# Changing a nanobody against a CoA-binding domain-containing protein

Target, a CoA-binding domain-containing protein from Bacteroidota: MKDTTLVMGASENVQRYSNMAIRKLLSHNHKVKAFGIRGGEVEGVTIEKLPVHCDIIDTVTLYLNPTNQKPYYDYILGLKPRRVIFNPGTENSELQNLLKENNISFEEACTLVLLSTNQY

Starting nanobody, numbered sequentially along the chain: EVQLVESGGGLVQPGGSLRLSCAASGFLDIRFSFIHWVRRAPGKGEELVARIFALAGDTYYADSVKGRFTISADISKNTAYLQMNSLRVEDTAVYYCARGRLRRRGGTDTYRYDHWGQGTLVTVSS

The two are predicted to dock like this:
């Protein structure tokens, strides 16, 4: 399958939900790209310290609070994903309005729950 | 806090070359931004000349400048450039650097310019 997920706010800390999300995405046979300012690696997925060019991203899943999302609005819009997922604590009406203006779908949901319930 | 500063304009003969620079500062990182060159000739409206999204290597050129102008970016200097070759009298204009926020309407990409530089004059004359 060619569904690539970009995890923004990725972490090597196994207690963080973004870490768990990478692991569960891989276990469900999704391709994963990751961005997190501290860098690192999770199960062979490099966590890039700066956003990098990605050819085709189906889903952007956010583990960044609204303040930390602001530098990446144009980056996210330029990826032209099918959807953006706002995990709990990341909801951001400013970005959501930009997504609407660009016909990019979004949902407020927990990525781990979507995966566990086969709704991803 | 965002600033865009153009430089490199001047007087040049037809057929000559100039390179314009657009230095960005503040919170604007050109790596993740749609940077545009827009020109305004005397008595005419604004014309989009070129655009770059450096991260993806995505560029656009107006038909009037294709093959003569090249837009580029130096990420380490946070600066975009417009190399203008084979200049013509009709290229005479004030050239502005602008950040455009992507707006897709009806499947067509458009941009709202929310930050502008001061402009740099390019005069092409014998």
């Amino acid at each position: 399958m060619k569904d690539t997920t970009l995890v923004m706010g990725a972490s090597e800390n196994v207690q963080r939900y973004s870490n768990m999300a990478i692991r569960k995405l891989l276990s469900h046979n999704h391709k994963v790209k990751a961005f997190g300012i501290r860098g690192g690696e999770v199960e062979g997925v490099t966590i890039e310290k700066l956003p990098v060019h990605c050819d085709i991203i189906d889903t952007v899943t956010l583990y960044l609070n609204p303040t930390n999302q602001k530098p990446y609005y144009d980056y996210i819009l330029g990826l032209k994903p099918r959807r953006v997922i706002f995990n709990p604590g990341t909801e951001n009406s400013e970005l959501q309005n930009l997504l609407k203006e660009n016909n990019i779908s979004f949902e407020e949901a927990c990525t781990l729950v979507l995966l566990s319930t086969n709704q991803y | 806090e965002v600033q865009l500063v153009e430089s490199g304009g001047g007087l040049v003969q037809p057929g000559g070359s100039l390179r314009l620079s657009c230095a960005a500062s503040g919170f604007l990182d050109i790596r993740f931004s749609f940077i545009h060159w827009v020109r305004r000739a005397p008595g005419k409206g604004e014309e989009l000349v070129a655009r770059i999204f450096a991260l993806a290597g995505d560029t656009y050129y107006a038909d009037s400048v294709k093959g003569r102008f090249t837009i580029s970016a130096d990420i380490s200097k946070n600066t975009a450039y417009l190399q203008m070759n084979s200049l013509r009298v009709e290229d005479t204009a004030v050239y502005y650097c602008a950040r455009g926020r992507l707006r897709r309407r009806g499947g067509t990409d458009t941009y709202r310019y929310d930050h502008w530089g001061q402009g740099t004059l390019v005069t092409v004359s014998s």

All structures and binding outcomes here are computed predictions, not measurements.

## Trial 1: F32R + R104N

The binder's Phe32, in CDR1, rested against target Pro51 and Tyr75, while its Arg104, in CDR3, met target Lys80 and Asn102. With both changes, predicted binding fell, and the start remained the working design. The variant could not be placed reliably on the target, and neither change can be singled out.

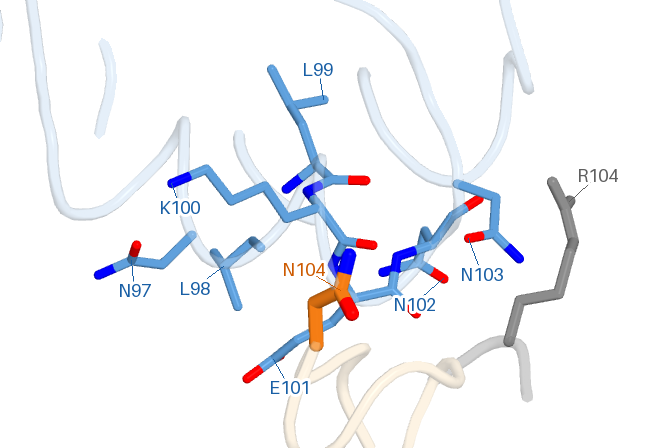
R104N near target Glu101 and Asn102, overlaid on the earlier pose, with the old side chain gray, the new one orange and target residues blue. In every panel, a dashed line is a polar contact in that particular model; only those that persist from model to model count as bonds in the text.

## Trial 2: F32L

Phe32, against target Pro51 and Tyr75, now changed alone. The F32L form was predicted to grip far more tightly and became the working design. Leucine kept both contacts and added target Tyr72, suggesting that a branched side chain fitted better than a flat ring. Binder Arg31 also gained a hydrogen bond to Pro51's backbone, and binder Ala56 met target His53.

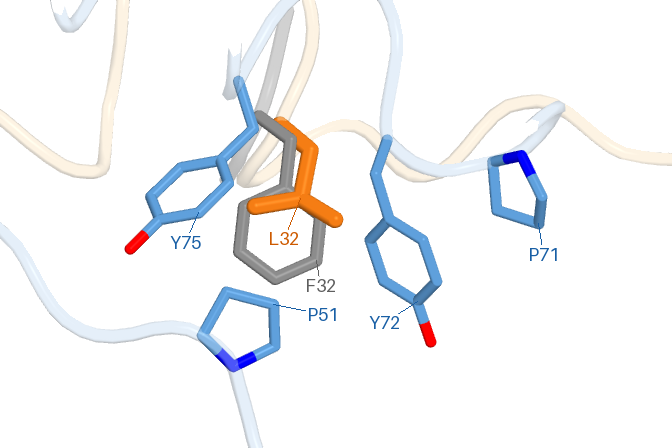
F32L among target Pro51, Tyr72 and Tyr75.

## Trial 3: R104Y

Binder Arg104 touched target Asn102 and held its positive charge near target Lys80. Introducing R104Y improved predicted binding, and the change was kept. Tyrosine lay against Lys80 and retained the backbone hydrogen bond to Asn102, probably preserving useful contact while removing charge repulsion.

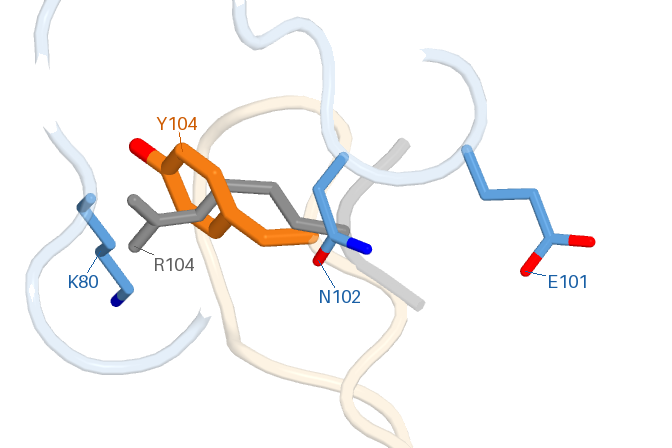
R104Y beside target Lys80 and Asn102.

## Trial 4: R101I

Arg101, in CDR3, touched target Leu98 and formed a salt bridge with target Asp74. When R101I was introduced, the modelled complex was weaker. Isoleucine kept only the Leu98 contact, suggesting that hydrophobic packing could not replace the charge pair.

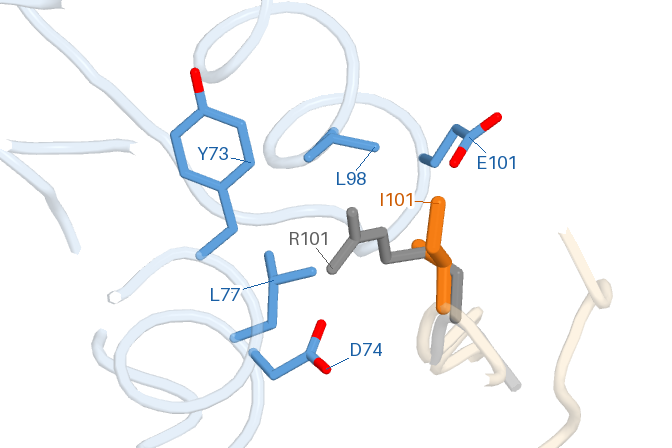
R101I near target Asp74 and Leu98.

## Trial 5: A56F + T108N

Ala56, in CDR2, touched target His53, while Thr108, in CDR3, had no consistent partner. With both changes made, predicted affinity climbed, and both were carried forward. Phe56 spread across target His53, Tyr75, Gly78 and Leu79. Binder Phe53 gained contact with target Asp74, and binder Leu55 traded target His53 for Pro51. Asn108 stayed unengaged, so the ring's burial of nonpolar surface is the likelier explanation, though neither change was tested alone.

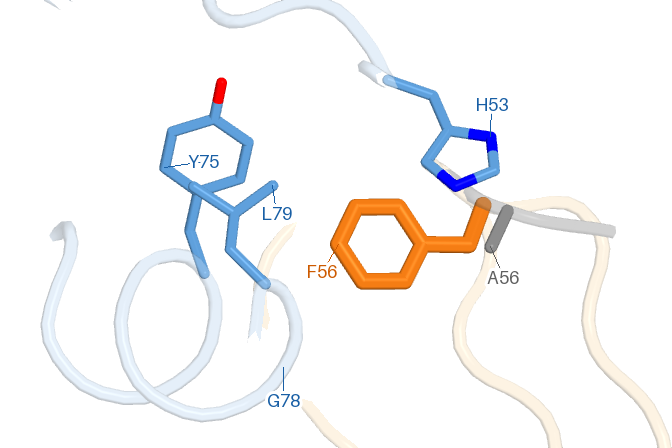
A56F among target His53, Tyr75, Gly78 and Leu79.

## Trial 6: L102S

Leu102, in CDR3, leaned on target Leu77 and hydrogen-bonded through its backbone to target Asn102. L102S sent predicted binding far below the working design's. No dependable pose emerged, but small, polar serine probably could not replace the packing between two leucines.

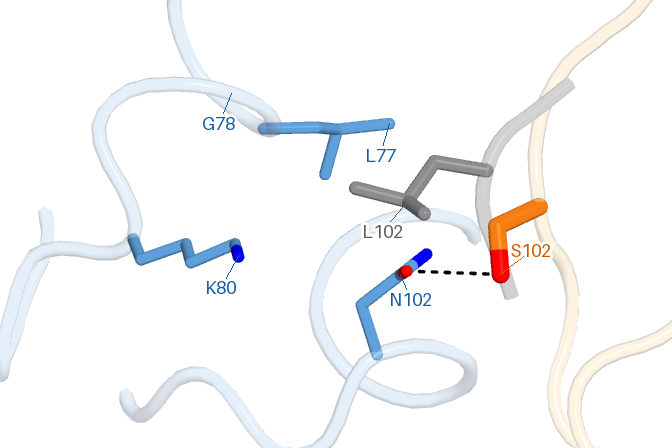
L102S near target Leu77 and Asn102.

## Trial 7: S33R

Ser33, in CDR1, only grazed target Asp74. The S33R form was predicted to hold on far less tightly. Its placement was uncertain. Although arginine's charge complements aspartate, there may have been too little room for it here.

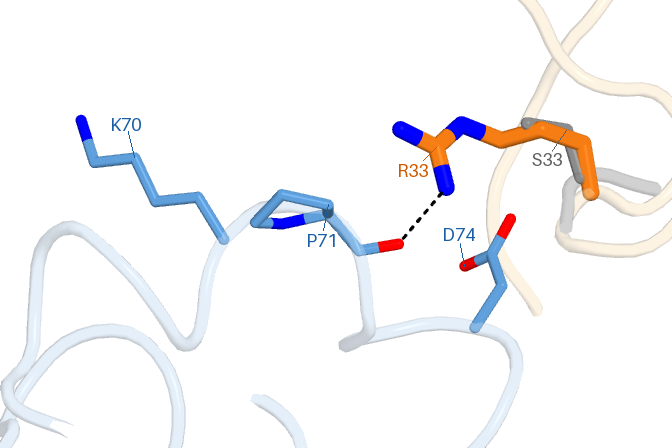
S33R near target Lys70, Pro71 and Asp74.

## Trial 8: F56H

Binder Phe56 covered target His53, Tyr75, Gly78 and Leu79. Introducing F56H brought a decline in predicted binding. Histidine retained only His53, and binder Arg101 lost a contact with target Tyr73. The smaller, more polar ring seemed a poorer match for this largely nonpolar patch.

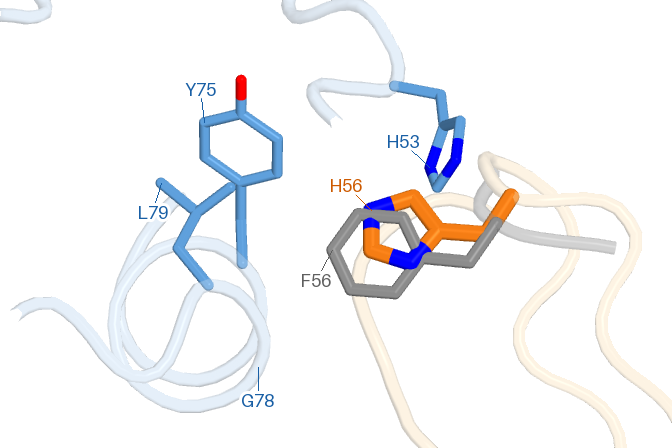
F56H beside target His53, Tyr75, Gly78 and Leu79.

## Trial 9: F56E

Next, glutamate replaced binder Phe56 on that same patch. With F56E, the modelled complex was far weaker. Glu56 hydrogen-bonded to target His53 but let go of Tyr75, Gly78 and Leu79, and neighboring CDR2 contacts shifted. The new bond probably could not repay the lost packing and the cost of placing a charge by nonpolar surface.

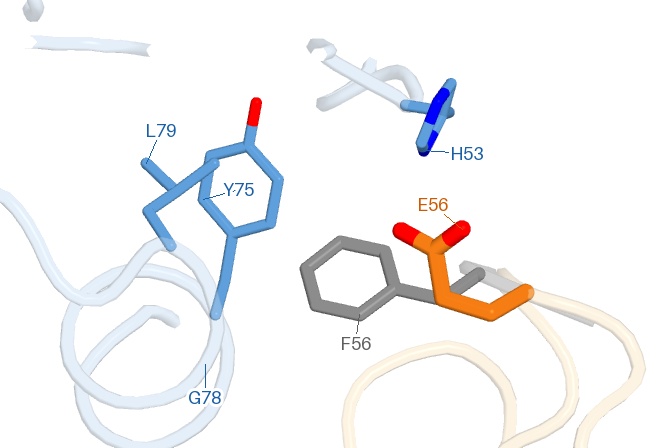
F56E with target His53, Tyr75, Gly78 and Leu79.

## Trial 10: R99K

Arg99, in CDR3, formed a salt bridge with target Asp74. Where R99K was made, predicted affinity was roughly preserved, and the working design kept arginine. Lysine made the same bridge, suggesting that charge mattered more here than exact shape.

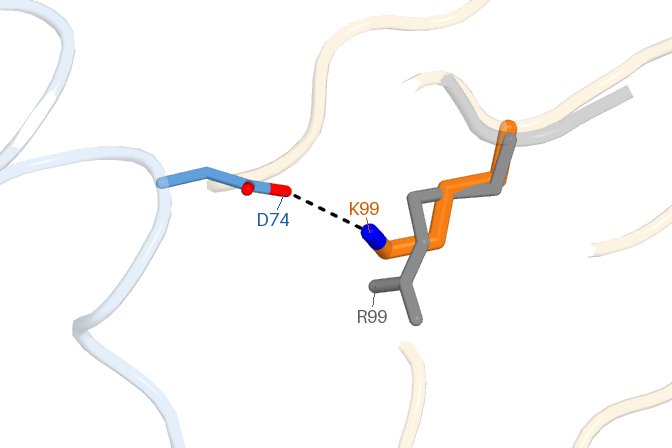
R99K beside target Asp74.

## Trial 11: F56T

Binder Phe56 reached from target His53 to the helix carrying Tyr75, Gly78 and Leu79. F56T lowered predicted binding relative to the working design. Threonine touched only His53, apparently too short to span the gap, and the binder's Phe53, Leu55 and Arg101 also lost contacts.

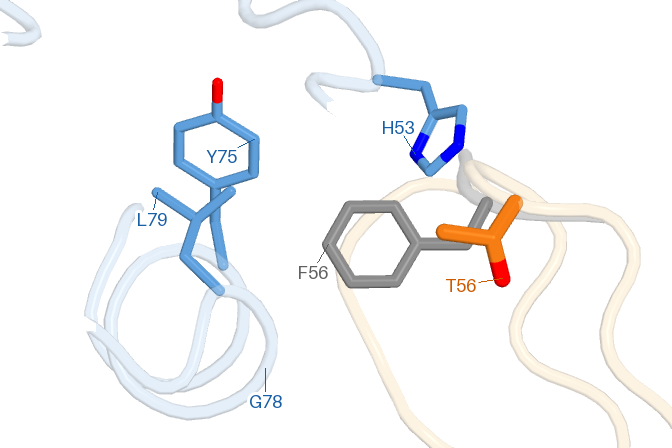
F56T near target His53, Tyr75, Gly78 and Leu79.

## Trial 12: R101N + R103K

In CDR3, Arg101 paired with target Asp74 and lay along Tyr73, Leu77 and Leu98, while Arg103 brushed target Glu101 and Asn102. The doubly changed form was predicted to grip far less tightly. It had no trustworthy pose. Losing Arg101's charge is a plausible cause, consistent with R101I, but R103K may have contributed.

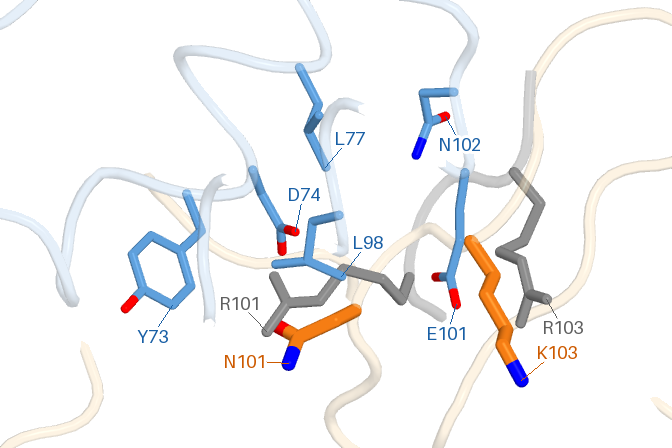
R101N + R103K near target Asp74, Leu98 and Glu101.

## Trial 13: R105G

Arg105, in CDR3, made only glancing contact with target Glu101 and Asn103. Introducing R105G produced a steep decline in predicted binding. The complex could not be modelled with confidence, and such light contacts do not explain the loss.

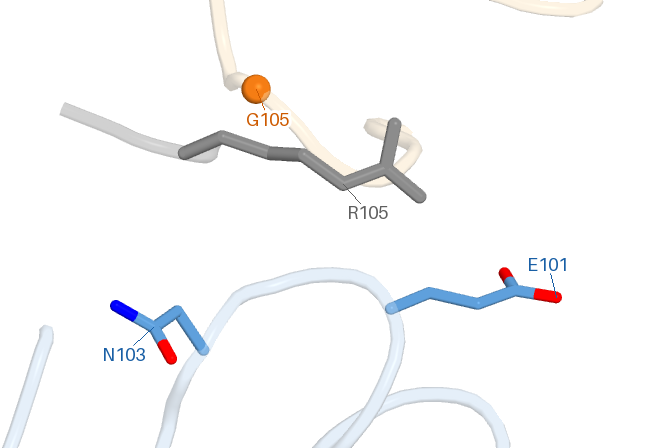
R105G near target Glu101 and Asn103.

## Trial 14: F34V + R103K

Phe34, in CDR1, pressed against target Asp74, while binder Arg103 skimmed target Glu101 and Asn102. When both changes were introduced, the predicted complex was far weaker. Lys103 gained a salt bridge to Glu101, but Val34 hardly reached Asp74. Binder Arg99 lost its salt bridge, and binder Leu102 left target Leu77. Phe34's bulk may have supported these contacts, though the paired changes leave that unproven.

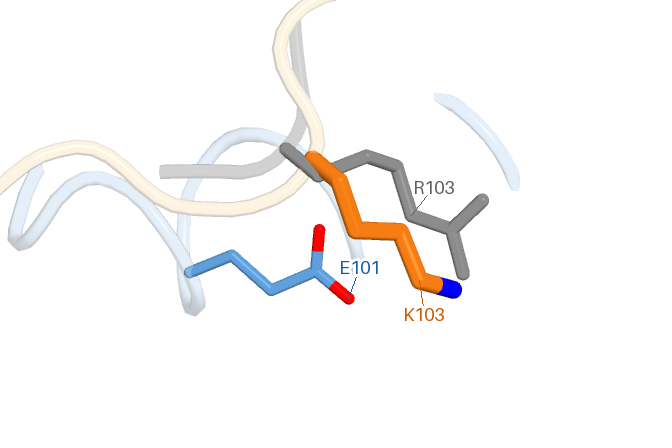
R103K beside target Glu101, with the old binder overlaid on the new pose.

## Trial 15: L55I

Leu55, in CDR2, sat against target Pro51, Val52 and Tyr75. With L55I made, predicted affinity rose, and the change joined the working design. Isoleucine touched the same residues, so the contacts alone do not explain the gain. Its different branching may have fitted more snugly.

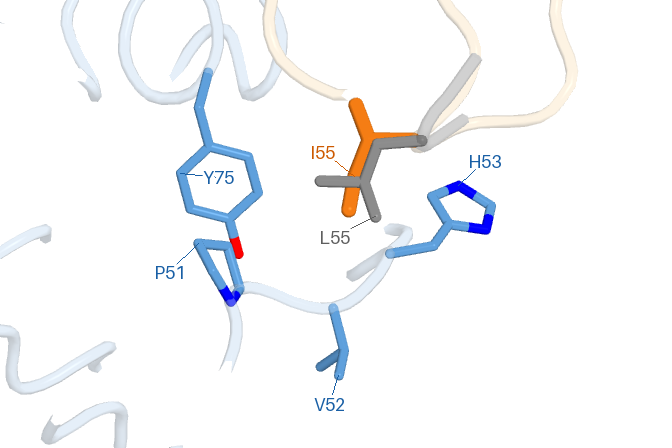
L55I among target Pro51, Val52 and Tyr75.

## Trial 16: R31W

Arg31, in CDR1, hydrogen-bonded to the backbone of target Pro51. R31W took predicted binding below that of the working design. Tryptophan only brushed Pro51, so it probably gave up the bond with little packing in return.

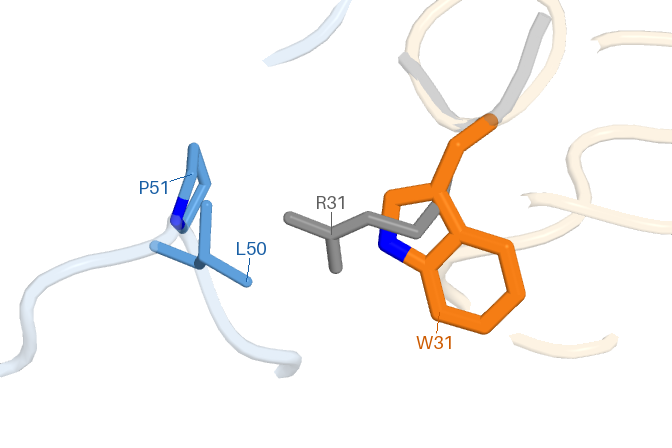
R31W near target Leu50 and Pro51.

## Trial 17: F56L

Binder Phe56 lay on target His53, Tyr75, Gly78 and Leu79. The F56L form was predicted to grip less tightly. Leucine kept the last three contacts but exchanged packing against His53 for a backbone hydrogen bond. Although binder Phe34 and Phe53 gained contacts, covering the whole patch seemed to require the larger ring.

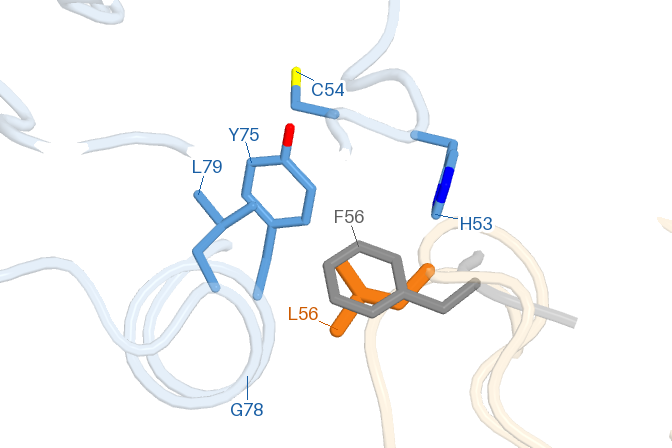
F56L among target His53, Tyr75, Gly78 and Leu79.

## Trial 18: L32N + R105Y

Binder Leu32 nestled against target Pro51 and Tyr72, while binder Arg105 just reached target Glu101 and Asn103. Introducing both changes caused a large drop in predicted binding. No reliable pose resulted. Polar asparagine may have suited Leu32's site poorly, but the binder had already been sensitive to losing Arg105, so either change could be responsible.

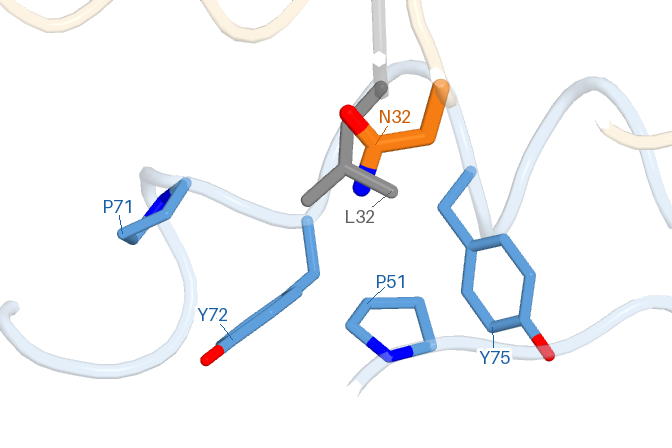
L32N near target Pro51, Tyr72 and Tyr75.

## The final design: F32L + L55I + A56F + R104Y + T108N

The best design came from trial 15. It had a confidently modelled interface and was predicted to bind far better than the start.

Final sequence: EVQLVESGGGLVQPGGSLRLSCAASGFLDIRLSFIHWVRRAPGKGEELVARIFAIFGDTYYADSVKGRFTISADISKNTAYLQMNSLRVEDTAVYYCARGRLRYRGGNDTYRYDHWGQGTLVTVSS

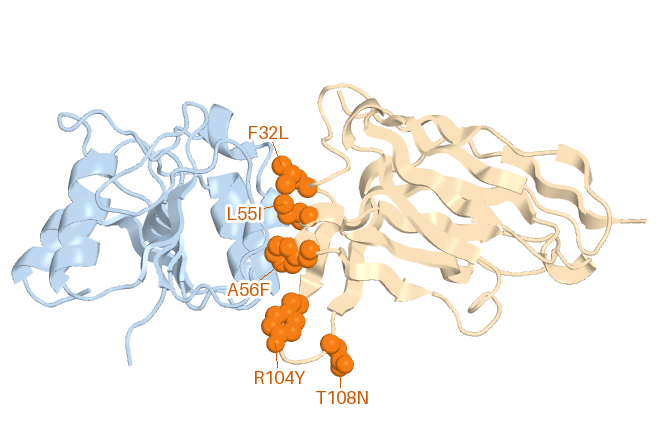
The final complex, with the target pale blue, the binder pale orange and side chains that differ from the start as orange spheres.

## What this target wants from a binder

The predictions favored closely fitted hydrophobic side chains across the target's Pro51–His53 loop and its Tyr72–Leu79 stretch: leucine at binder position 32, isoleucine at 55 and phenylalanine at 56. Smaller or more polar replacements for Phe56 all fared worse, especially glutamate. The predictions also supported keeping binder Leu102 against target Leu77 and, less certainly, binder Phe34 against target Asp74.

Among polar contacts, they favored positive charges at binder positions 99 and 101, facing target Asp74, with arginine or lysine serving at 99. Near target Lys80, which paired with binder Asp109, neutral tyrosine at binder position 104 was preferred to arginine. Binder Arg31 supplied a useful hydrogen bond to the target's backbone.

The predictions argued against arginine at binder position 33 and glycine at 105, even though the original residues there made little contact with the target.